# Nanobody edits against a HIT family hydrolase

The target was a HIT family diadenosine tetraphosphate hydrolase from Bacteroidota.

Target sequence: MSIFTKIINGEIPSYKILEDEKHLAFLDVRPLKEGHVLCVPKKENDYIFDLTDSELSDLMIFSKKVALALKKSISCNRIGVAVVGLEVPHTHVHLVPIDEIADLNFEQKRPEFSQEAFQNTAEKIRQNFDKK

Starting nanobody, numbered sequentially along its chain: EVQLVESGGRLVRTGGSLRLSCAASGFTSSIAANGWFRQAPGKEREVVAFIWKDTGMTWHADFVKGRFTISRDNAKNTVYLQMNSLKPEDTAVYYCAAYLRGSTGDGELYWGQGTQVTVSS

Computed backbone of the complex, before any changes:
């Protein structure tokens, strides 16, 4: 059972951004930049390309919805997208606000944020989804 | 491989304060995060607070926000829960937890035996 499954099940807490029946988005606790979000399917699957075409499509559409809200929330040139998967055996899409290529460098020294900063960032992103 | 021992649970009055402690022993170098959970009679266990060892980042449930504070003493391998403004609804067995990151990318939660907190009117 992966750490992301534990987060989905509520065993390990997270700063949740968006959730639907099949997916969860939450802040990465070791972010590359403010607003680094992980989008995961609730179904535990290690390698993203073992997903069915339907599962992969649904995950990417969910990720796009999150990226649009994220772009409204964080001043940046664009949202960078990456899938790596070497540390956690659970498919996750990285959404990172970036201004330059080096911002999407997983070997960089990670910025640190307080709990209040994480809470404020998550709240800001939640407020930027399309509303009634 | 990790043992967790909670202490500090007792009877307190509404509005009172209490500090829970959880001492970790064994192979504590693998601990990546610590948490406090609680279980009231007839209810499912719920997460109260969590702290990540590497970053010191914390998380607190909305129902305890502003009243409870998780902290960690790295030198003592001890995690604390400072509980202020206690309410009768906070009555529960409180469990310490440690998330140990495995070398294969999987991790496991380890649990203490729990300590009873009772908040009277």
């Amino acid at each position: 059972m992966s750490i992301f499954t534990k987060i989905i099940n509520g065993e390990i807490p997270s700063y949740k951004i968006l959730e639907d029946e099949k997916h969860l988005a939450f802040l990465d606790v070791r972010p590359l930049k403010e607003g680094h979000v992980l989008c995961v399917p609730k179904k535990e699957n290690d390698y993203i390309f073992d997903l069915t075409d339907s599962e992969l499509s649904d995950l990417m559409i969910f990720s796009k919805k999150v990226a649009l809200a994220l772009k409204k929330s964080i001043s940046c040139n664009r949202i960078g997208v990456a899938v790596v998967g070497l540390e956690v055996p659970h498919t996750h899409v990285h959404l990172v606000p970036i201004d330059e290529i080096a911002d999407l460098n997983f070997e960089q020294k990670r910025p640190e944020f307080s709990q209040e900063a994480f809470q404020n960032t998550a709240e800001k992103i939640r407020q930027n989804f399309d509303k009634k | 491989e990790v043992q967790l021992v909670e202490s500090g649970g007792r009877l307190v009055r509404t509005g009172g304060s209490l500090r829970l402690s959880c001492a970790a022993s064994g192979f504590t170098s693998s601990i990546a995060a610590n948490g406090w959970f609680r279980q009231a009679p007839g209810k499912e266990r719920e997460v109260v607070a969590f702290i990540w060892k590497d970053t010191g980042m914390t998380w607190h449930a909305d129902f305890v926000k502003g009243r409870f504070t998780i902290s960690r003493d790295n030198a003592k391998n001890t995690v604390y829960l400072q509980m202020n403004s206690l309410k009768p609804e906070d009555t529960a067995v409180y469990y310490c937890a440690a998330y140990l990151r495995g070398s294969t990318g999987d991790g496991e939660l380890y649990w203490g035996q729990g300590t009873q907190v009772t908040v009277s009117s």

Nothing was measured at the bench: all structures and effects on binding were a model's predictions.

## W52L

The first mutant put leucine in place of W52, a CDR2 tryptophan that rested on the target's P13 and V29. It ranked worse than the starting design, which remained the parent, meaning the best design so far. The model could not place the mutant reliably, but leucine may have been too small to cover the same nonpolar surface.

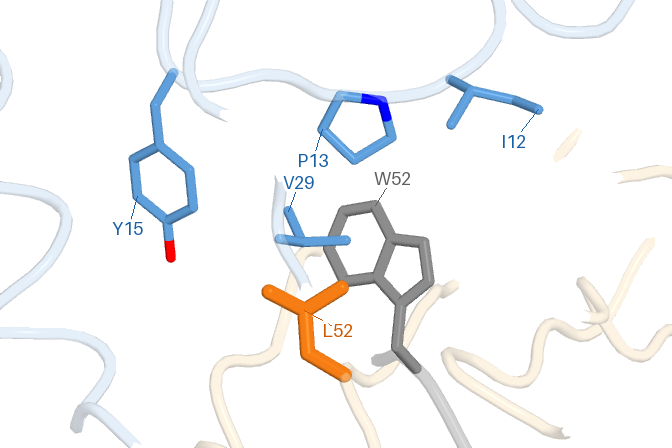
W52L is shown with the old side chain in gray, the new one in orange, and target residues I12, P13, Y15 and V29 in blue. These views use one predicted model apiece and draw its polar contacts as dashes; the text counts only contacts that most of the models share.

## D106R

Over in CDR3, this edit reversed the charge of D106, which only grazed the target's M1 and P89. The mutant was superior by the score and became the parent. R106 formed a salt bridge with target E44 and lay against P89. Arginine probably suited the spot by combining a positive tip with a long stem that could lean on proline.

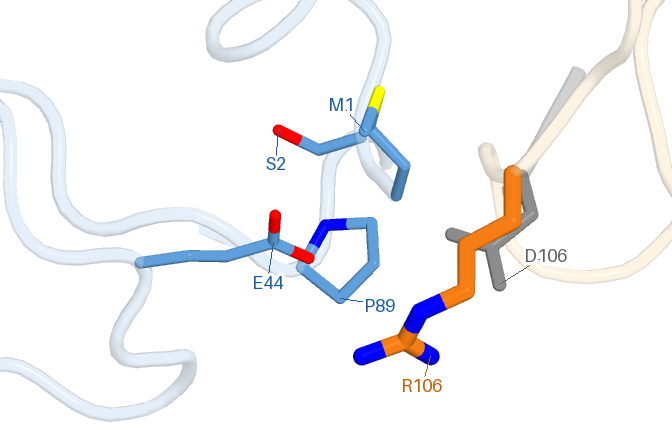
D106R is shown with target residues M1, S2, E44 and P89.

## W52Y

Back in CDR2, W52, which touched target V29 in this parent, became tyrosine. The mutant ranked far worse and was dropped. No dependable binding arrangement emerged, suggesting that a smaller ring with a hydroxyl was a poor stand-in for tryptophan's two fused rings.

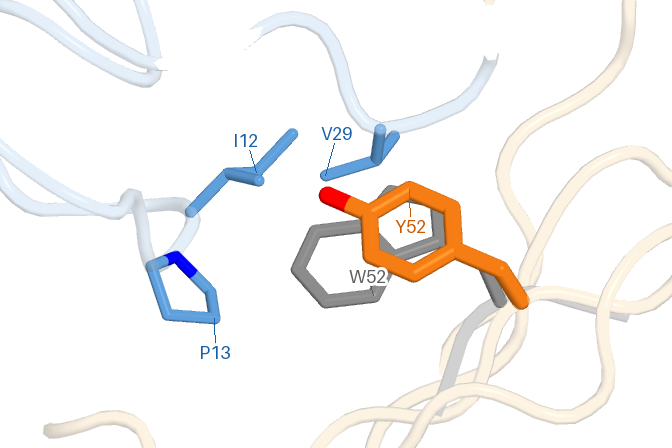
W52Y appears beside target residues I12, P13 and V29.

## M57I

Further along CDR2, isoleucine replaced M57, which contacted the target's Y15, V29 and F118. This edit was predicted to be helpful and was carried forward with D106R. I57 kept V29 and F118 but gave up Y15, so added contacts did not explain the gain. Perhaps the stiffer, branched side chain had less freedom to lose on settling into the site.

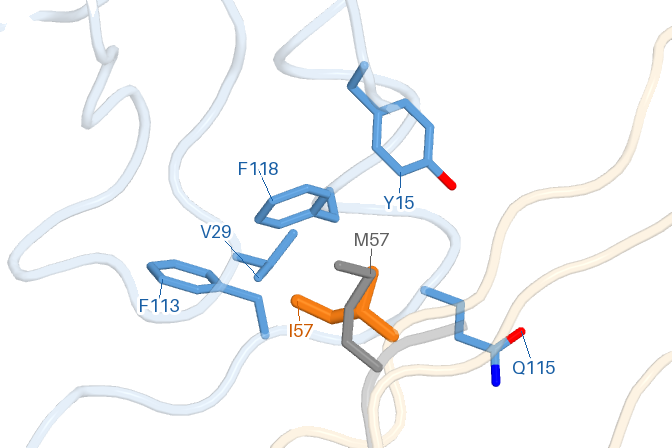
M57I is drawn with target residues Y15, V29, F113, Q115 and F118.

## F50L

The ring of CDR2's F50 lay against target I12 and P13, and this mutant traded it for leucine. It was expected to be a far weaker binder, so the parent stood. Its position on the target was uncertain. Leucine was still hydrophobic, which suggested that the size and flat face of phenylalanine mattered too.

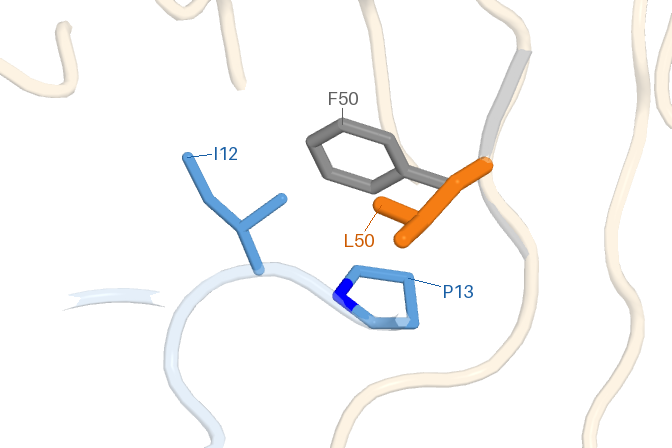
F50L is laid onto the parent's pose, with target residues I12 and P13.

## T58Y

Next, tyrosine replaced T58 in CDR2. The threonine made a backbone hydrogen bond to target Y15, and both touched and hydrogen-bonded to target Q115. The mutant ranked better, and the parent now carried M57I+T58Y+D106R. Y58 made backbone hydrogen bonds to both Y15 and Q115 while still resting against Q115. The broader side chain may have helped seat this stretch of backbone.

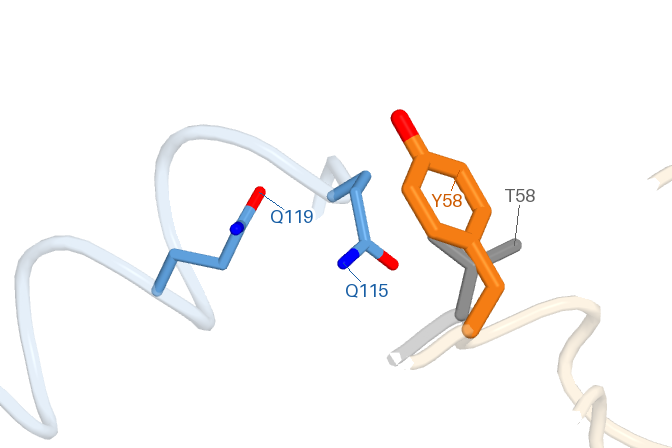
T58Y is shown beside target residues Q115 and Q119.

## T104W

In CDR3, T104 had only glancing contact with the target's E87 and P89. Changing it to tryptophan was predicted to be harmless but no real help, and the edit was not kept. W104 pressed against target L86 and P89. Any benefit may have been offset by the cost of fitting a bulky ring into the loop.

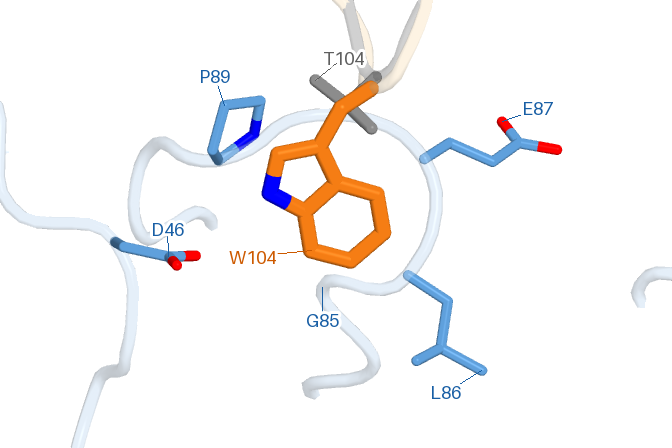
T104W appears with target residues D46, G85, L86, E87 and P89.

## Y99L

Leucine then replaced Y99, a CDR3 residue in contact with target I3, K6 and I12. The mutant ranked about level with the parent, which stayed. L99 retained only I12, but the binder's G107 gained a backbone hydrogen bond to target K6, possibly making up for the lost packing.

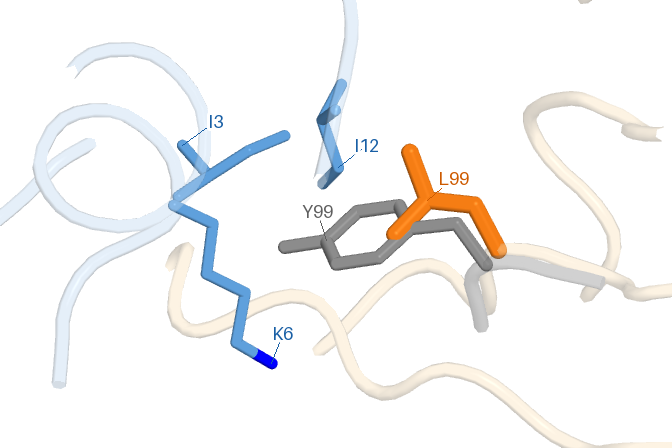
Y99L is drawn with target residues I3, K6 and I12.

## W52V

This edit shrank CDR2's W52, which sat against target P13 and V29, to valine. The result was far inferior by the score and was set aside. The model found no convincing complex, and the short, branched valine probably left much of tryptophan's space empty.

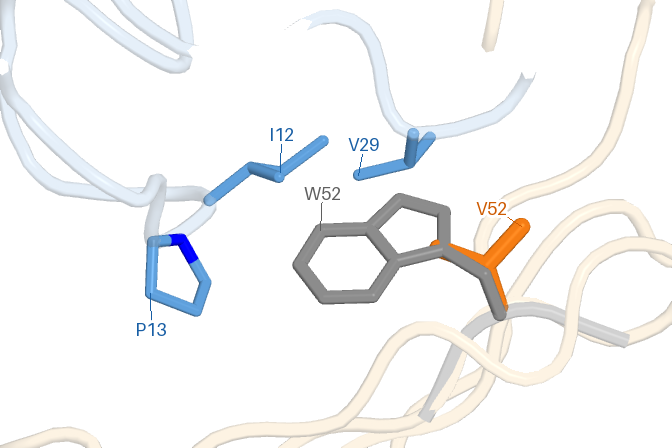
W52V is overlaid on the parent's pose, with target residues I12, P13 and V29.

## A32I

In CDR1, A32 had no lasting contact with the target, and it became isoleucine. The ranking hardly moved, and alanine was retained. I32 made no lasting contact either, so the added bulk presumably had nothing on the target to engage.

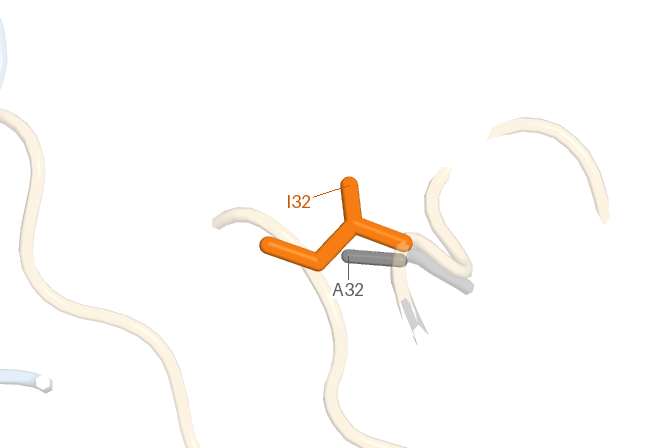
A32I is shown with no target residue near enough to draw.

## G105M

Here methionine replaced G105, a CDR3 glycine that brushed the target's S2, I3, E87 and P89. The edit was predicted to be harmful and was left behind. M105 did settle against target I3, E87 and V88, so the contacts alone did not explain the loss. The loop may have depended on glycine's small size or backbone freedom.

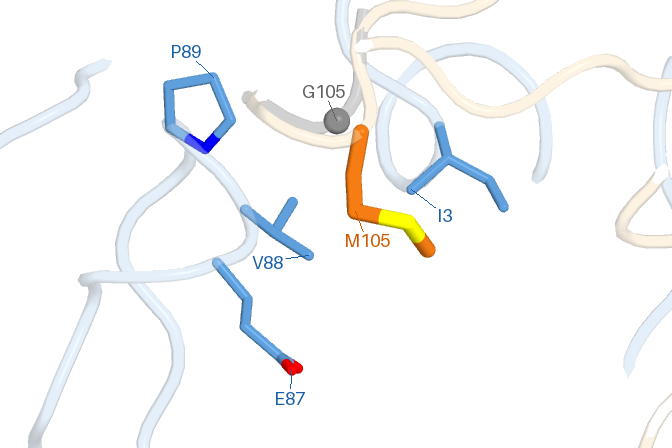
G105M appears with target residues I3, E87, V88 and P89.

## L100D

This mutant introduced an aspartate at L100, a CDR3 position without persistent target contact. It was about equal to the parent by the score and did not replace it. D100 also stayed clear of the target, which likely explained why so large a chemical change mattered so little.

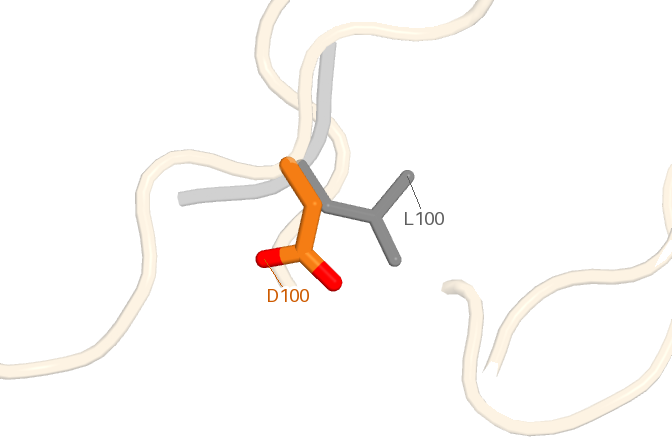
L100D is shown without target residues, none being close enough to draw.

## Y99W

CDR3's Y99, lying against target I3, K6 and I12, was enlarged to tryptophan. A far weaker binder was expected, and tyrosine stayed. The model gave no trustworthy placement. Since leucine had been tolerated here, the likely problem was too much bulk.

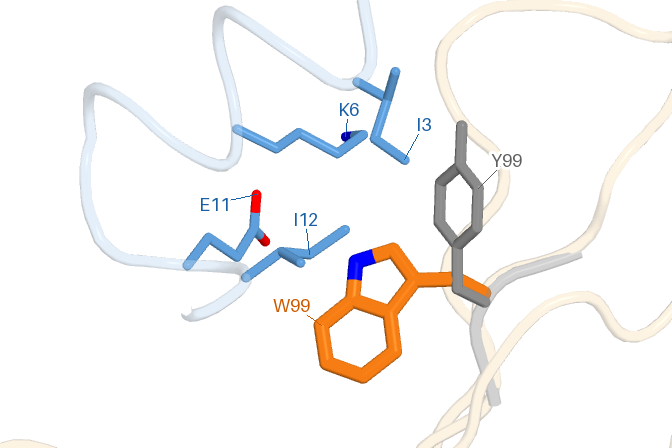
Y99W is laid onto the parent's pose, with target residues I3, K6, E11 and I12.

## L109E

Glutamate replaced CDR3's L109, which leaned on target E11. The edit was predicted to be harmless, though it earned no place in the parent. E109 formed a salt bridge with target K6 but sat near the negative charge of E11. Meanwhile, the binder's Y99 gained a hydrogen bond to E11 and lost its packing against target I3 and K6. These gains and losses plausibly cancelled.

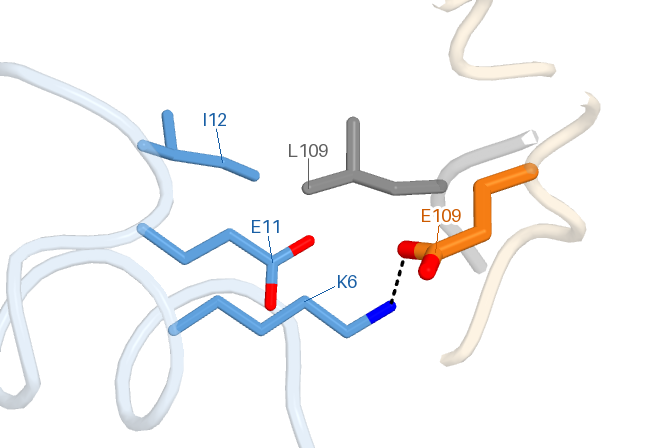
L109E is drawn with target residues K6, E11 and I12.

## W59Y

In CDR2, W59 spanned the target's P13 and Y15, and this edit made it tyrosine. The mutant was inferior by the score and was not kept. Y59 held P13 but lost Y15, while the binder's W52 exchanged its P13 contact for target I3 and I12. The smaller ring apparently could not bridge the same patch, and may have unsettled the neighboring packing.

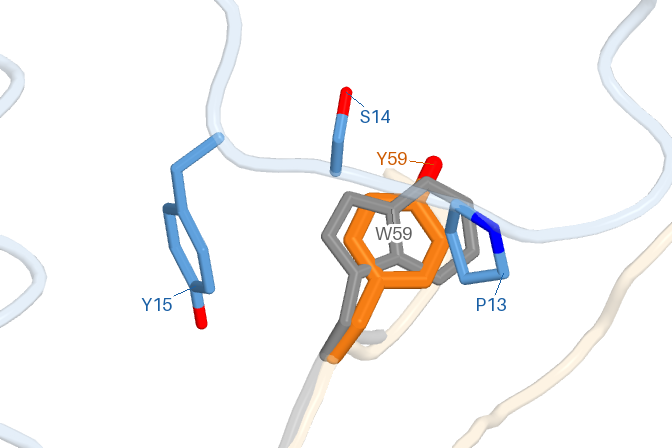
W59Y appears beside target residues P13, S14 and Y15.

## F50Y

This edit added just a hydroxyl to F50, the CDR2 ring against target I12 and P13. It was predicted to be very harmful, and phenylalanine remained. The mutant could not be positioned with confidence. Taken with F50L, this suggested a snug nonpolar site that needed a ring but had no room or partner for a hydroxyl.

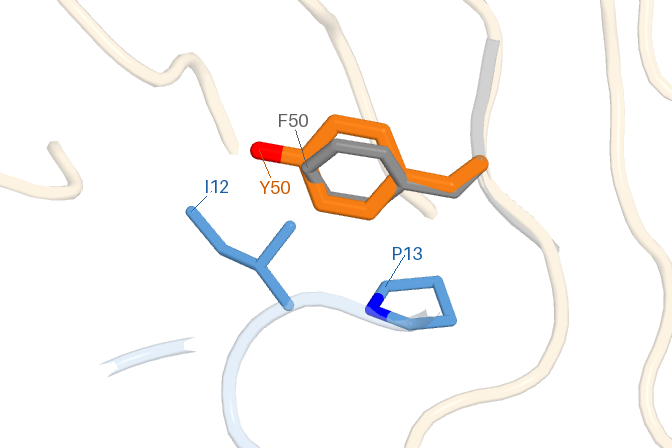
F50Y is overlaid on the parent's pose, with target residues I12 and P13.

## W52Y on M57I+T58Y+D106R

Tyrosine was tried again at CDR2's W52, which in this parent touched both P13 and V29 of the target. The mutant ranked worse and was discarded. This time a pose was available, with Y52 reaching V29 but not P13. That fitted the idea that smaller side chains could not match tryptophan's coverage.

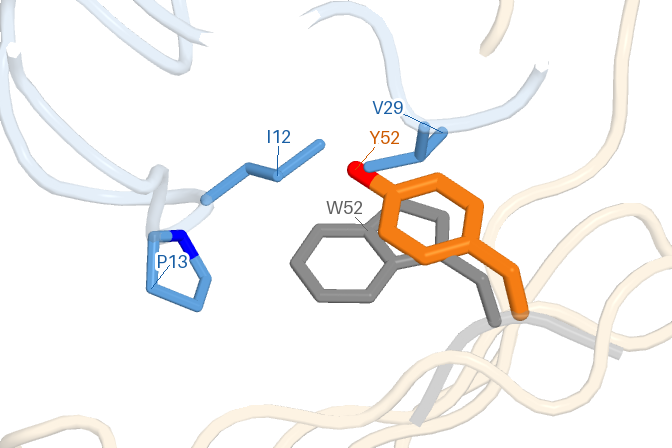
W52Y is shown with target residues I12, P13 and V29.

## L109Y

Tyrosine took the place of L109, the CDR3 leucine beside target E11. The mutant was expected to be a weaker binder, so the parent held. Y109 hydrogen-bonded to the backbone of E11 and touched target I12. These contacts did not explain the decline, although accommodating the larger ring may have carried a cost.

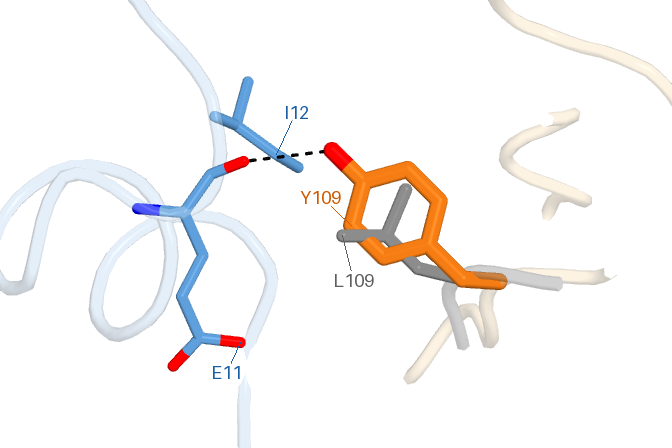
L109Y is drawn with target residues E11 and I12.

## M57I+T58Y+D106R

The best design overall carried these three edits. It ranked far better than the start, and its interface was predicted with confidence.

Final sequence: EVQLVESGGRLVRTGGSLRLSCAASGFTSSIAANGWFRQAPGKEREVVAFIWKDTGIYWHADFVKGRFTISRDNAKNTVYLQMNSLKPEDTAVYYCAAYLRGSTGRGELYWGQGTQVTVSS

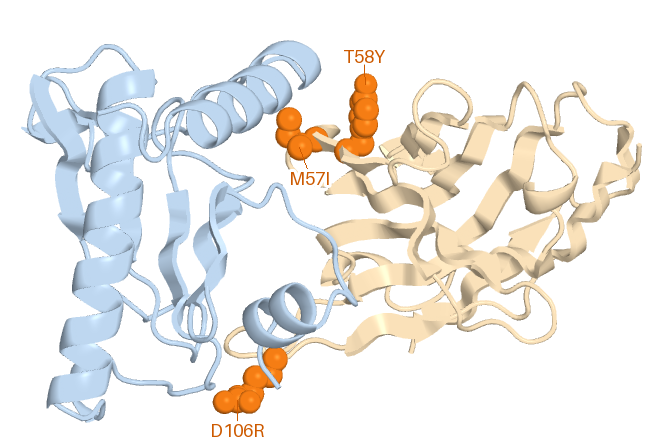
The whole final complex is shown with the target in pale blue, the binder in pale orange, and the side chains of M57I+T58Y+D106R as orange spheres.

So what did this target want from a binder? The predictions favored an aromatic CDR2 cluster around target P13, supported by the binder's framework residue V47. F50, W52 and W59 all touched that proline and extended to target I12, V29 and Y15, respectively. Every replacement tried at those three positions ranked worse. Nearby, the predictions preferred a branched hydrophobic isoleucine at binder position 57, against target F118, and tyrosine at 58, with backbone hydrogen bonds to target Y15 and Q115. The binder's T55 also rested on target R30.

In CDR3, the favored design paired opposite charges: R106 with target E44, and the unedited E108 with target K6. Binder position 99 accepted tyrosine or leucine against target I12, and position 109 accepted leucine or glutamate near target E11.

The predictions argued against shrinking either CDR2 tryptophan, removing the ring of F50 or adding a hydroxyl to it, and introducing the bulkier side chains tried at binder positions 99, 105 and 109. Edits away from the target, at 32 and 100, changed little, and new contacts alone did not guarantee a better rank.